# Side-chain substitutions in a minibinder against Cas2

The surface covered by the binder was a stretch of β-strands and neighboring loops on the CRISPR-associated endoribonuclease Cas2 from Actinomycetota. It offered a mixture of aliphatic, aromatic, polar and charged side chains. The 81-residue minibinder met it with a helix and several strands of its own.

Target sequence: MDLLVAYDVATRDREGERRLAEVAAVCERYGVRVQYSVFECRLTATAAESLVVELEATILPSDDSVLIYRFPGDLRTSRQALGRRRGSGPAGPWIV

Starting binder sequence: SRIVRIYVQLLYDEDGNYYVRIKERGKVKIVKLSYEEAKQVMIDLLQMLKRDPNAYISDEPPKDVKGIVSYITVVVEVEED

A model of the two together, with the target as the first chain:
Amino acid sequence: MDLLVAYDVATRDREGERRLAEVAAVCERYGVRVQYSVFECRLTATAAESLVVELEATILPSDDSVLIYRFPGDLRTSRQALGRRRGSGPAGPWIV
Amino acid sequence: SRIVRIYVQLLYDEDGNYYVRIKERGKVKIVKLSYEEAKQVMIDLLQMLKRDPNAYISDEPPKDVKGIVSYITVVVEVEED
């Protein structure tokens, strides 16, 4: 399956910049950068699970977000979101 | 000046086909996509959402289309003179 992984790491400080570099490094082990903060990963289901676990371990859930789309498939059920979710107020650009 | 909304929608139908639907100034264009084109449209939408402060996700469904089972709608607001 093909995964599109898009991330938004809060880079307000050195910790955020370090997490951004780590997220990018994780994604580079699984796939190819196709845009700023977007990777395409051709993976088995098992490898896709490993990628998700590593991303969850790397981000700060209160501040960072990751959006994953699995191709081919239904656009709603193929979608997986990690980290900061939409609520009230101005969140990042990944509002659902 | 006024605000004009451009709607860009990635669509998925009951047969597993992808389409892009673009609505601008009342004009609608729908194009069937190959698998690689559908991935590219998604990449472009994600970049637009990250980089353009006037772009956002909307719940608005595609109108006048049959057999669509899921979609993503991105709206771009453009100021017109």

All structures and binding changes described here were predicted by computation, and none was checked by experiment. Each design added substitutions to the running best, initially the starting binder, and was compared with it. Substitutions always refer to the binder.

## Design 1: L10F+L46G+R51M

Binder Leu10 rested against target Leu75, Leu46 lay on target Ala6, and Arg51 grazed target Tyr36. L10F+L46G+R51M was flagged as probably far looser than the running best. No reliable binding arrangement emerged. Glycine removes a hydrophobic side chain and destabilizes helices, making L46G a plausible cause, though not an isolated one.

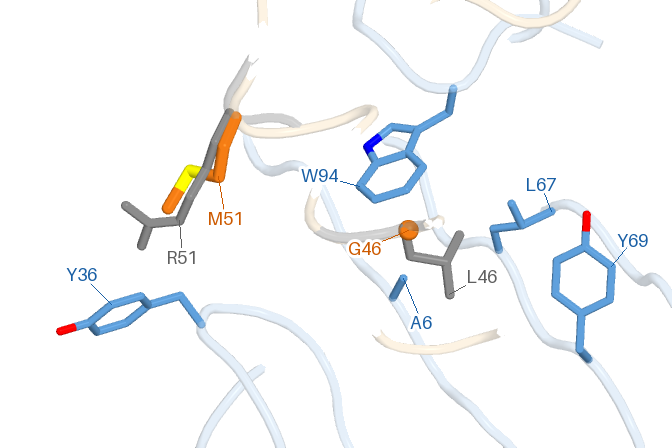
L46G and R51M overlaid on the earlier pose near target Ala6 and Tyr36, with old side chains gray, new ones orange and target residues blue. Dashes in these pictures mark polar contacts in a single prediction; only those that persist from model to model count as bonds in the text.

## Design 2: M42L+I57V

Binder Met42 touched target Leu4, Tyr69 and Phe71, while Ile57 touched target Ile95. In the M42L+I57V variant, predicted recognition of the target was intact. Both replacements kept the same partners, suggesting that these sites tolerated modest changes in hydrophobic shape. The starting binder remained the running best.

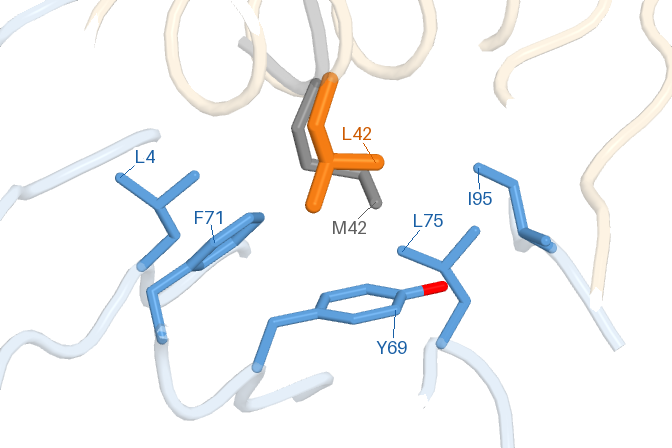
M42L beside target Leu4, Tyr69 and Phe71.

## Design 3: L11Y+L46Y+S70R

Binder Leu11 skimmed target Leu75, Leu46 sat on target Ala6, and Ser70 hydrogen-bonded to target Asp74 and the Leu75 backbone. As far as predicted binding went, L11Y+L46Y+S70R was highly detrimental. The complex could not be modelled with confidence. All three side chains grew, so crowding was a reasonable suspect, as was the loss of serine's short-range hydrogen bonds.

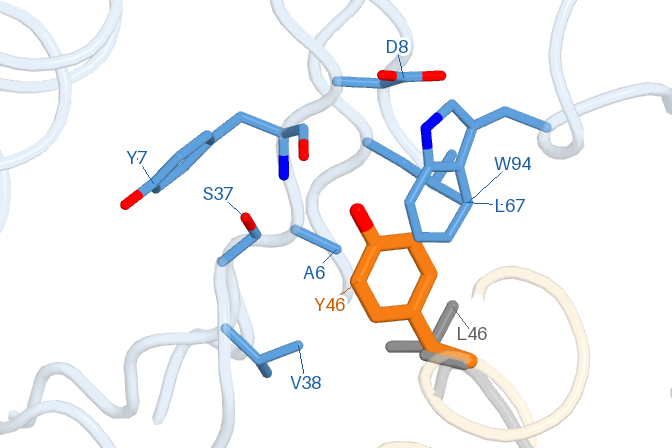
L46Y overlaid on the earlier pose near target Ala6, Val38 and Leu67.

## Design 4: K50M+I57V

Binder Lys50 formed a salt bridge with target Asp8 and touched target Ser37 and Trp94, while Ile57 lay against target Ile95. The K50M+I57V variant was predicted to associate with the target more readily, and it became the running best.

Met50 settled against target Ala6, Tyr7, Asp8, Ser65 and Leu67, and its backbone hydrogen-bonded to target Arg86. Val57 now met target Trp94. Binder Asp44 and Gln47 gained hydrogen bonds to target Gln35 and the Ser37 backbone, respectively, although binder Tyr12 lost its contacts. Since I57V had been part of a neutral pair, K50M was the likelier contributor. Burying a lysine costs water contacts that a salt bridge may not repay, whereas methionine offers similar reach without the charge.

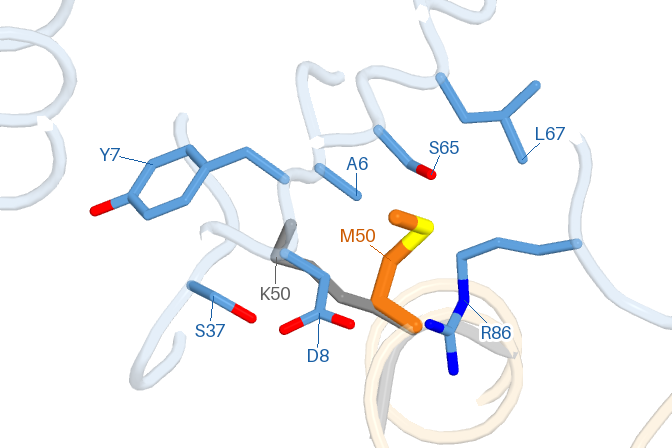
K50M near target Ala6, Asp8 and Leu67, with the old binder overlaid on the new pose.

## Design 5: M50N+D59I

Binder Met50 occupied the site around target Ala6 and Leu67, and Asp59 formed a salt bridge with target Arg76. M50N+D59I was marked as probably much weaker in binding than the running best. Asn50 hydrogen-bonded to the target's Tyr7 backbone but no longer reached Leu67. Ile59 touched target Ile95 and gave up the salt bridge. Either the short, polar residue at 50 or the lost charge at 59 could have been responsible.

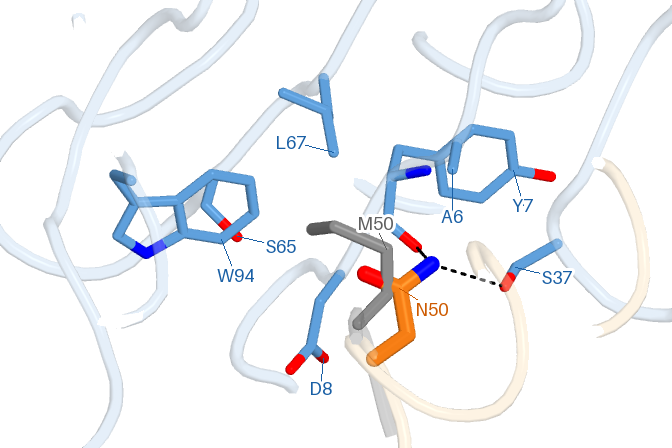
M50N among target Ala6, Tyr7, Asp8 and Leu67.

## Design 6: Q47L+D59E

Binder Gln47 touched target Gln35 and Val38 and hydrogen-bonded to the target's Ser37 backbone, while Asp59 paired with target Arg76. In the Q47L+D59E variant, computed recognition was far poorer. Glu59 preserved the salt bridge, but Leu47 kept only the Val38 contact. Binder Ile43 and Asp44 also lost their hold on target Gln35. Leucine's side chain cannot hydrogen-bond, which may have loosened this polar edge.

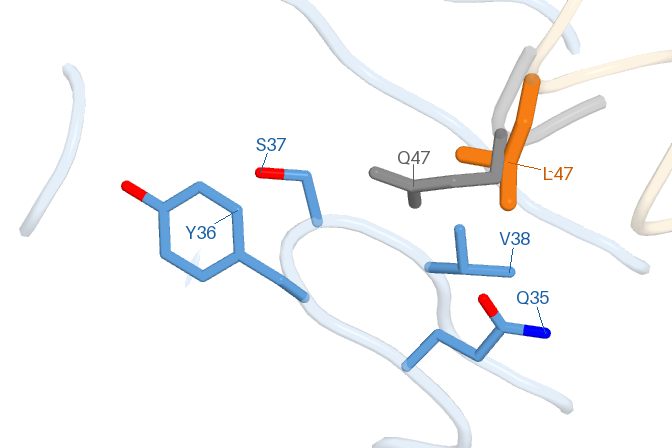
Q47L beside target Gln35, Ser37 and Val38.

## Design 7: Y18R+K39M+L46I

Binder Tyr18 and Lys39 both touched target Phe71, Lys39 formed a salt bridge with target Glu40, and Leu46 met target Leu4 and Tyr69. For predicted binding, Y18R+K39M+L46I was strongly unfavorable. Arg18 made no lasting contact, Met39 reached target Leu4 but lost the salt bridge, and Ile46 lost Tyr69. Methionine could not complement the acid, and isoleucine branches closer to the backbone than leucine, so both charge and shape may have mattered.

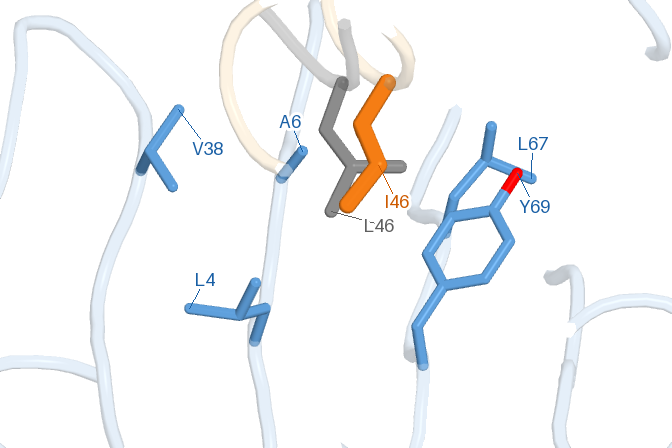
L46I near target Leu4, Ala6 and Tyr69.

## Design 8: L33V+M42L

Binder Leu33 had no persistent target contact, and Met42 lay against target Leu4, Tyr69 and Phe71. The L33V+M42L variant was expected to associate about as readily as the running best, and was not carried forward. Val33 stayed off the interface, while Leu42 kept Leu4 and Phe71. Leucine again appeared to be an adequate substitute for methionine.

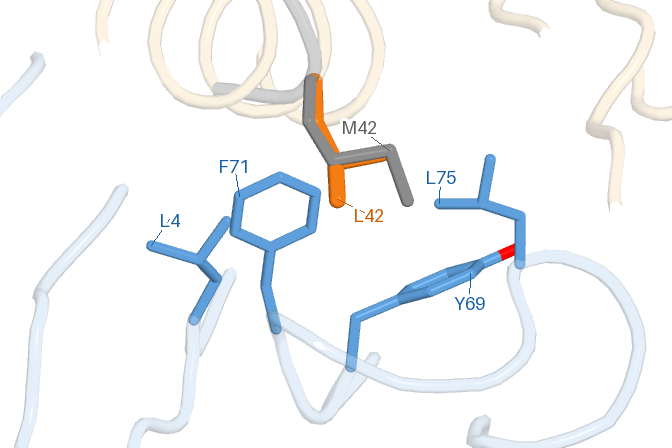
M42L with target Leu4, Tyr69, Phe71 and Leu75.

## Design 9: I43F+Y56D+D59E

Binder Ile43 touched target Leu4, Val34, Gln35 and Val38. Binder Tyr56 covered target Gly89 and Pro90, and Asp59 paired with target Arg76. I43F+Y56D+D59E registered as probably far looser than the running best. Phe43 traded Gln35 for target Glu40, Asp56 only brushed target Arg86, and Glu59 lost steady contact. A flat ring suits a glycine-proline surface better than a carboxylate, but the bulkier residue at 43 could equally have disturbed the fit.

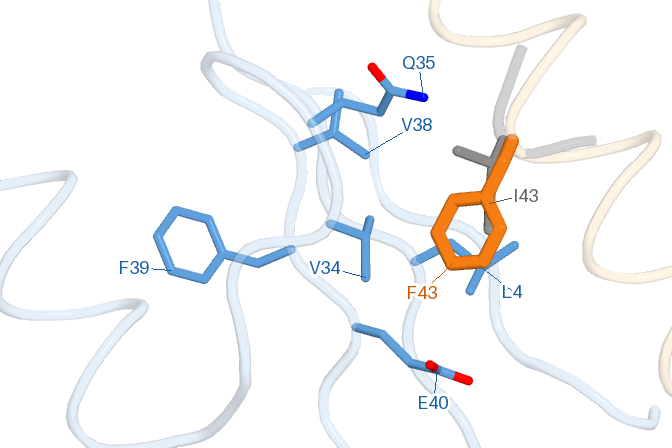
I43F among target Leu4, Val34, Val38 and Glu40.

## Design 10: M42N+Q47S+D59V

Binder Met42 lay on target Leu4, Tyr69 and Phe71, Gln47 bonded to the target's Ser37 backbone, and Asp59 paired with target Arg76. In the M42N+Q47S+D59V variant, predicted recognition was much poorer, and no dependable pose was found. The substitutions put an amide on a hydrophobic patch, shortened a hydrogen-bonding side chain and removed a charge, and any of these might have sufficed.

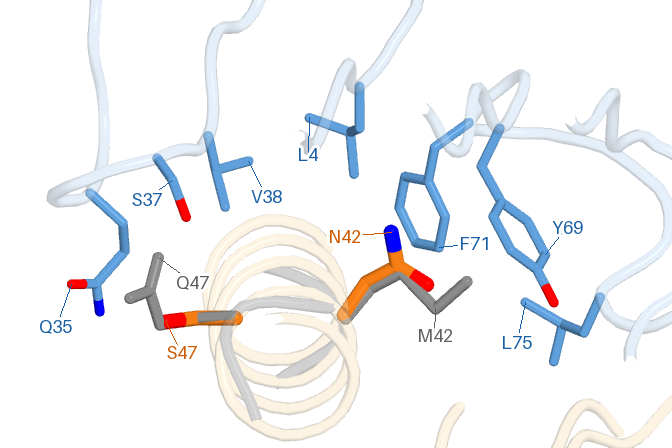
M42N and Q47S overlaid on the earlier pose near target Leu4, Gln35, Ser37 and Tyr69.

## Design 11: Y18T+L49F

Binder Tyr18 touched target Phe71, and Leu49 touched target Trp94. Where predicted binding was concerned, Y18T+L49F was neutral, and the running best stood. Thr18 left the interface, while Phe49 kept Trp94 and added packing and a backbone hydrogen bond with target Arg86. Either Tyr18 was dispensable here or the gain at 49 offset its loss.

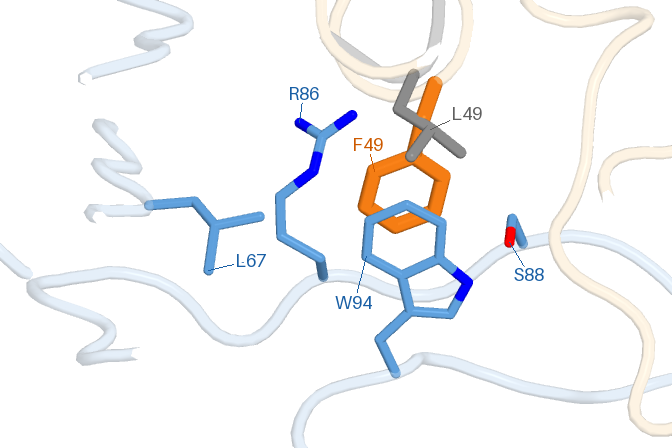
L49F beside target Arg86 and Trp94.

## Design 12: L46F+I72T

Binder Leu46 met target Leu4 and Tyr69, and Ile72 met target Tyr69 and Leu75. The L46F+I72T variant was predicted to associate far less readily than the running best. Its placement on the target was uncertain. A rigid ring may have been too large at 46, while threonine brought a hydroxyl to a hydrophobic contact at 72.

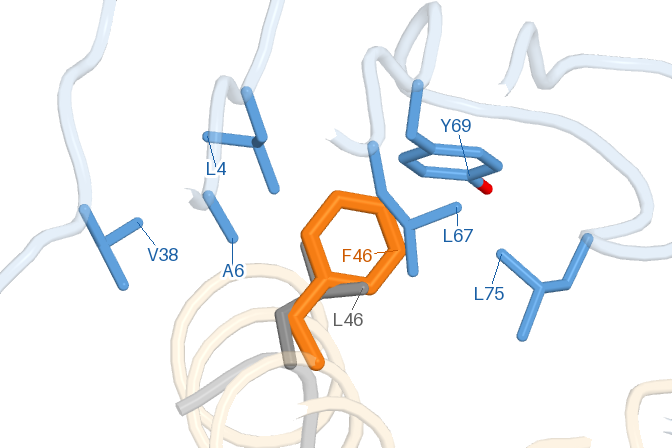
L46F near target Leu4, Ala6, Leu67 and Tyr69.

## Design 13: R2K+I30K+Q47E

Binder Arg2 and Ile30 made no lasting target contacts, while Gln47 touched target Gln35 and Val38 and bonded to the Ser37 backbone. R2K+I30K+Q47E was flagged as probably tighter, and it became the running best.

Both lysines stayed off the interface. Glu47 kept the backbone hydrogen bond and lay along target Gln35, Tyr36 and Ser37. Glutamate has glutamine's length and is a strong acceptor for backbone NH groups, which could suit this loop. Indirect effects of the lysines could not be excluded.

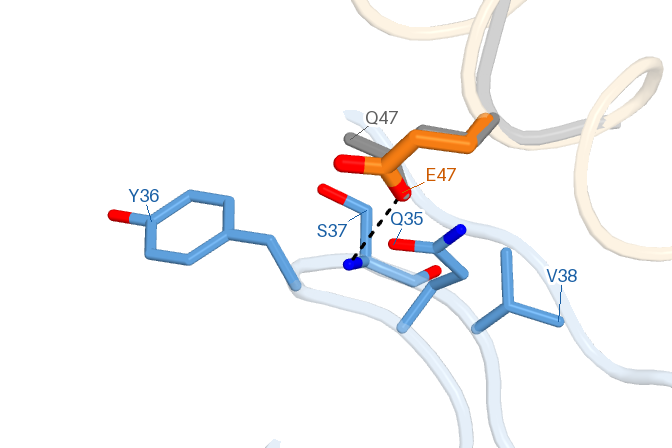
Q47E beside target Gln35, Tyr36 and Ser37.

## Design 14: L10Q+I72R

Binder Leu10 and Ile72 both touched target Leu75, and Ile72 also met target Tyr69. In the L10Q+I72R variant, modelled recognition fell sharply. Gln10 merely grazed target Phe71, and Arg72 kept only Leu75. Binder Leu46 and Met50 also lost target Tyr69 and Leu67, respectively. Polar groups in this hydrophobic cluster probably disturbed the neighboring helix as well.

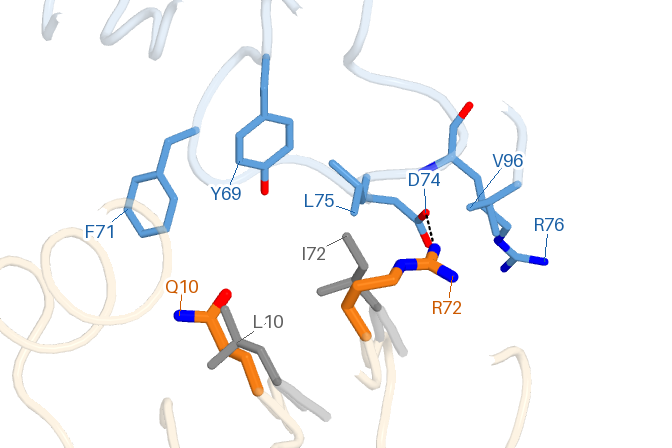
I72R and L10Q near target Tyr69, Phe71 and Leu75.

## Design 15: Y18W+A38L+Y56K

Binder Tyr18 lay against target Phe71, Ala38 just reached the same ring, and Tyr56 covered target Gly89 and Pro90. For expected binding, Y18W+A38L+Y56K was very detrimental. Trp18 moved to target Leu75, Leu38 pressed against Phe71, and Lys56 made no stable contact. Binder Met42 lost Phe71, suggesting that the added bulk displaced existing packing. Removing the ring at 56 may also have contributed.

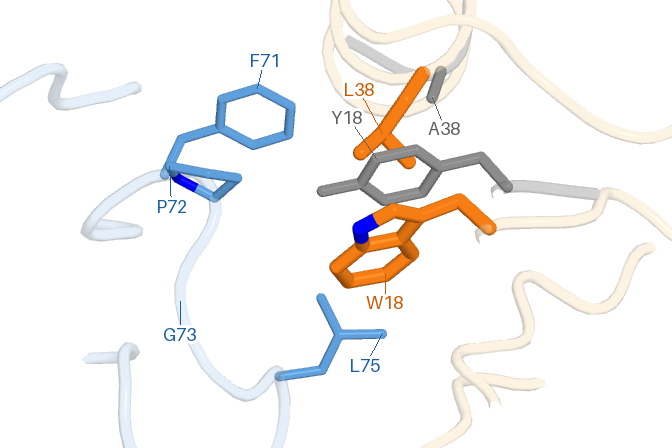
Y18W and A38L around target Phe71, Pro72 and Leu75.

## Design 16: L10I+E47D+I72V

Binder Leu10 touched target Leu75, Glu47 bonded to the target's Ser37 backbone, and Ile72 spanned target Tyr69 and Leu75. The L10I+E47D+I72V variant was computed to associate less readily than the running best. Ile10 lost its contact, and Val72 lost Tyr69. Asp47 hydrogen-bonded to Ser37, but no longer through that residue's backbone, and lost target Tyr36. Each substitution preserved chemical character while shortening reach, which probably explained the decline.

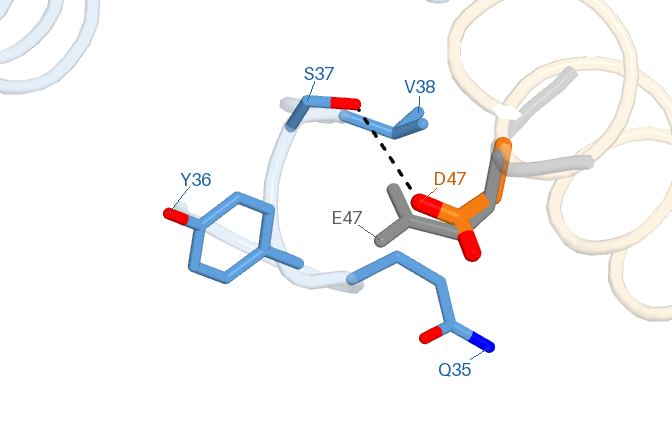
E47D beside target Gln35, Tyr36 and Ser37.

## Design 17: M42L+D52G

Binder Met42 touched target Leu4, Tyr69 and Phe71, whereas Asp52, in a loop, had no regular partner on the target. M42L+D52G emerged as probably tighter and became the running best.

Leu42 kept Leu4 and Tyr69, Gly52 made no steady contact, and binder Tyr12 regained target Gly73, Asp74 and Leu75. A few contacts were lost elsewhere, including that of binder Leu46 with target Leu4. Because M42L had appeared in neutral pairs, glycine may have helped by relaxing the loop, but the contacts did not clearly explain the gain.

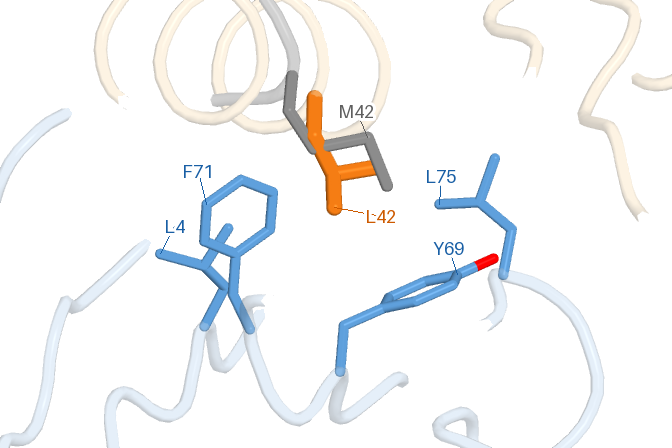
M42L against target Leu4, Tyr69 and Phe71.

## Design 18: L46V+V57R

Binder Leu46 lay on target Ala6, Leu67 and Tyr69, and Val57 touched target Trp94. In the L46V+V57R variant, predicted recognition was far poorer. The binder found no convincing position on the target. Valine is shorter than leucine and less suited to a helix, while arginine placed a long, charged side chain at a small hydrophobic contact. Their effects could not be separated.

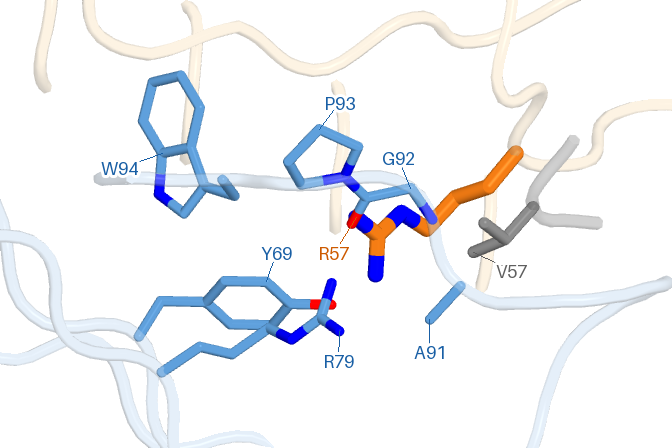
V57R near target Tyr69, Arg79 and Trp94.

## Design 19: Y12F+I68L+I72V

Binder Tyr12 lay along target Gly73, Asp74 and Leu75, Ile68 had no steady contact, and Ile72 touched target Tyr69 and Leu75. As for predicted binding, Y12F+I68L+I72V was strongly detrimental. Neither Phe12 nor Leu68 held the target, and Val72 only skimmed it. Binder Tyr18 also lost its hydrogen bond to the target's Gly73 backbone. Removing a hydroxyl at 12 and a methyl group at 72 may together have released this loop.

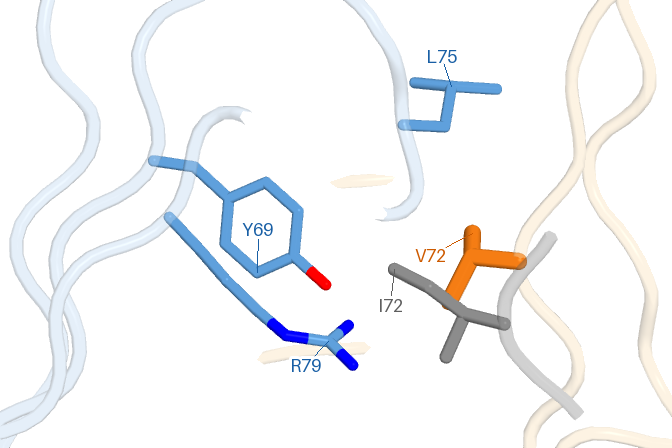
I72V near target Tyr69, Leu75 and Arg79.

## The final design

The overall best was design 17, carrying R2K+I30K+M42L+Q47E+K50M+D52G+I57V. It was predicted to bind far better than the starting binder, with a confidently modelled interface.

Final binder sequence: SKIVRIYVQLLYDEDGNYYVRIKERGKVKKVKLSYEEAKQVLIDLLEMLMRGPNAYVSDEPPKDVKGIVSYITVVVEVEED

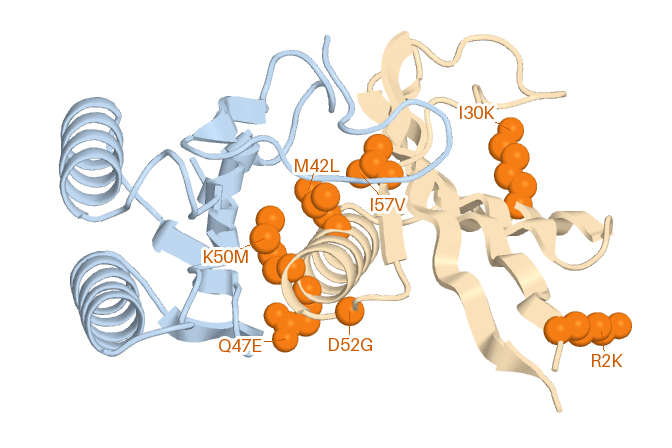
The whole final complex, with the target pale blue, the binder pale orange and side chains that differ from the start as orange spheres.

## What this target wants from a binder

The predictions favored a helix laying medium-sized hydrophobic side chains across the target's strands. Binder Leu42, Ile43, Leu46 and Met50 together covered target Leu4, Ala6, Val34, Val38, Leu67 and Tyr69. Position 42 accepted methionine or leucine, and position 50 did best with methionine, even at the cost of a salt bridge. Every design that replaced Leu46 fared far worse, although each carried other substitutions.

At the polar edges, the predictions favored glutamate or glutamine at binder position 47, long enough to reach the target's Ser37 backbone, and a lysine at 39 facing target Asp2 and Glu40. Designs that replaced binder Asp59 all fared poorly, even with glutamate.

Around target Leu75, the preferred set was binder Leu10, Tyr12, Ser70 and Ile72, combining hydrophobic cover with serine's hydrogen bonds. On the other flank, binder Tyr56 covered target Gly89 and Pro90, and valine or isoleucine served at 57.

The changes to avoid, on these predictions, were extra bulk at the center of the interface, polar or charged groups on its hydrophobic patches, and shorter side chains at 47 and 72. Since substitutions always came in groups, recurring patterns were firmer guides than any single design.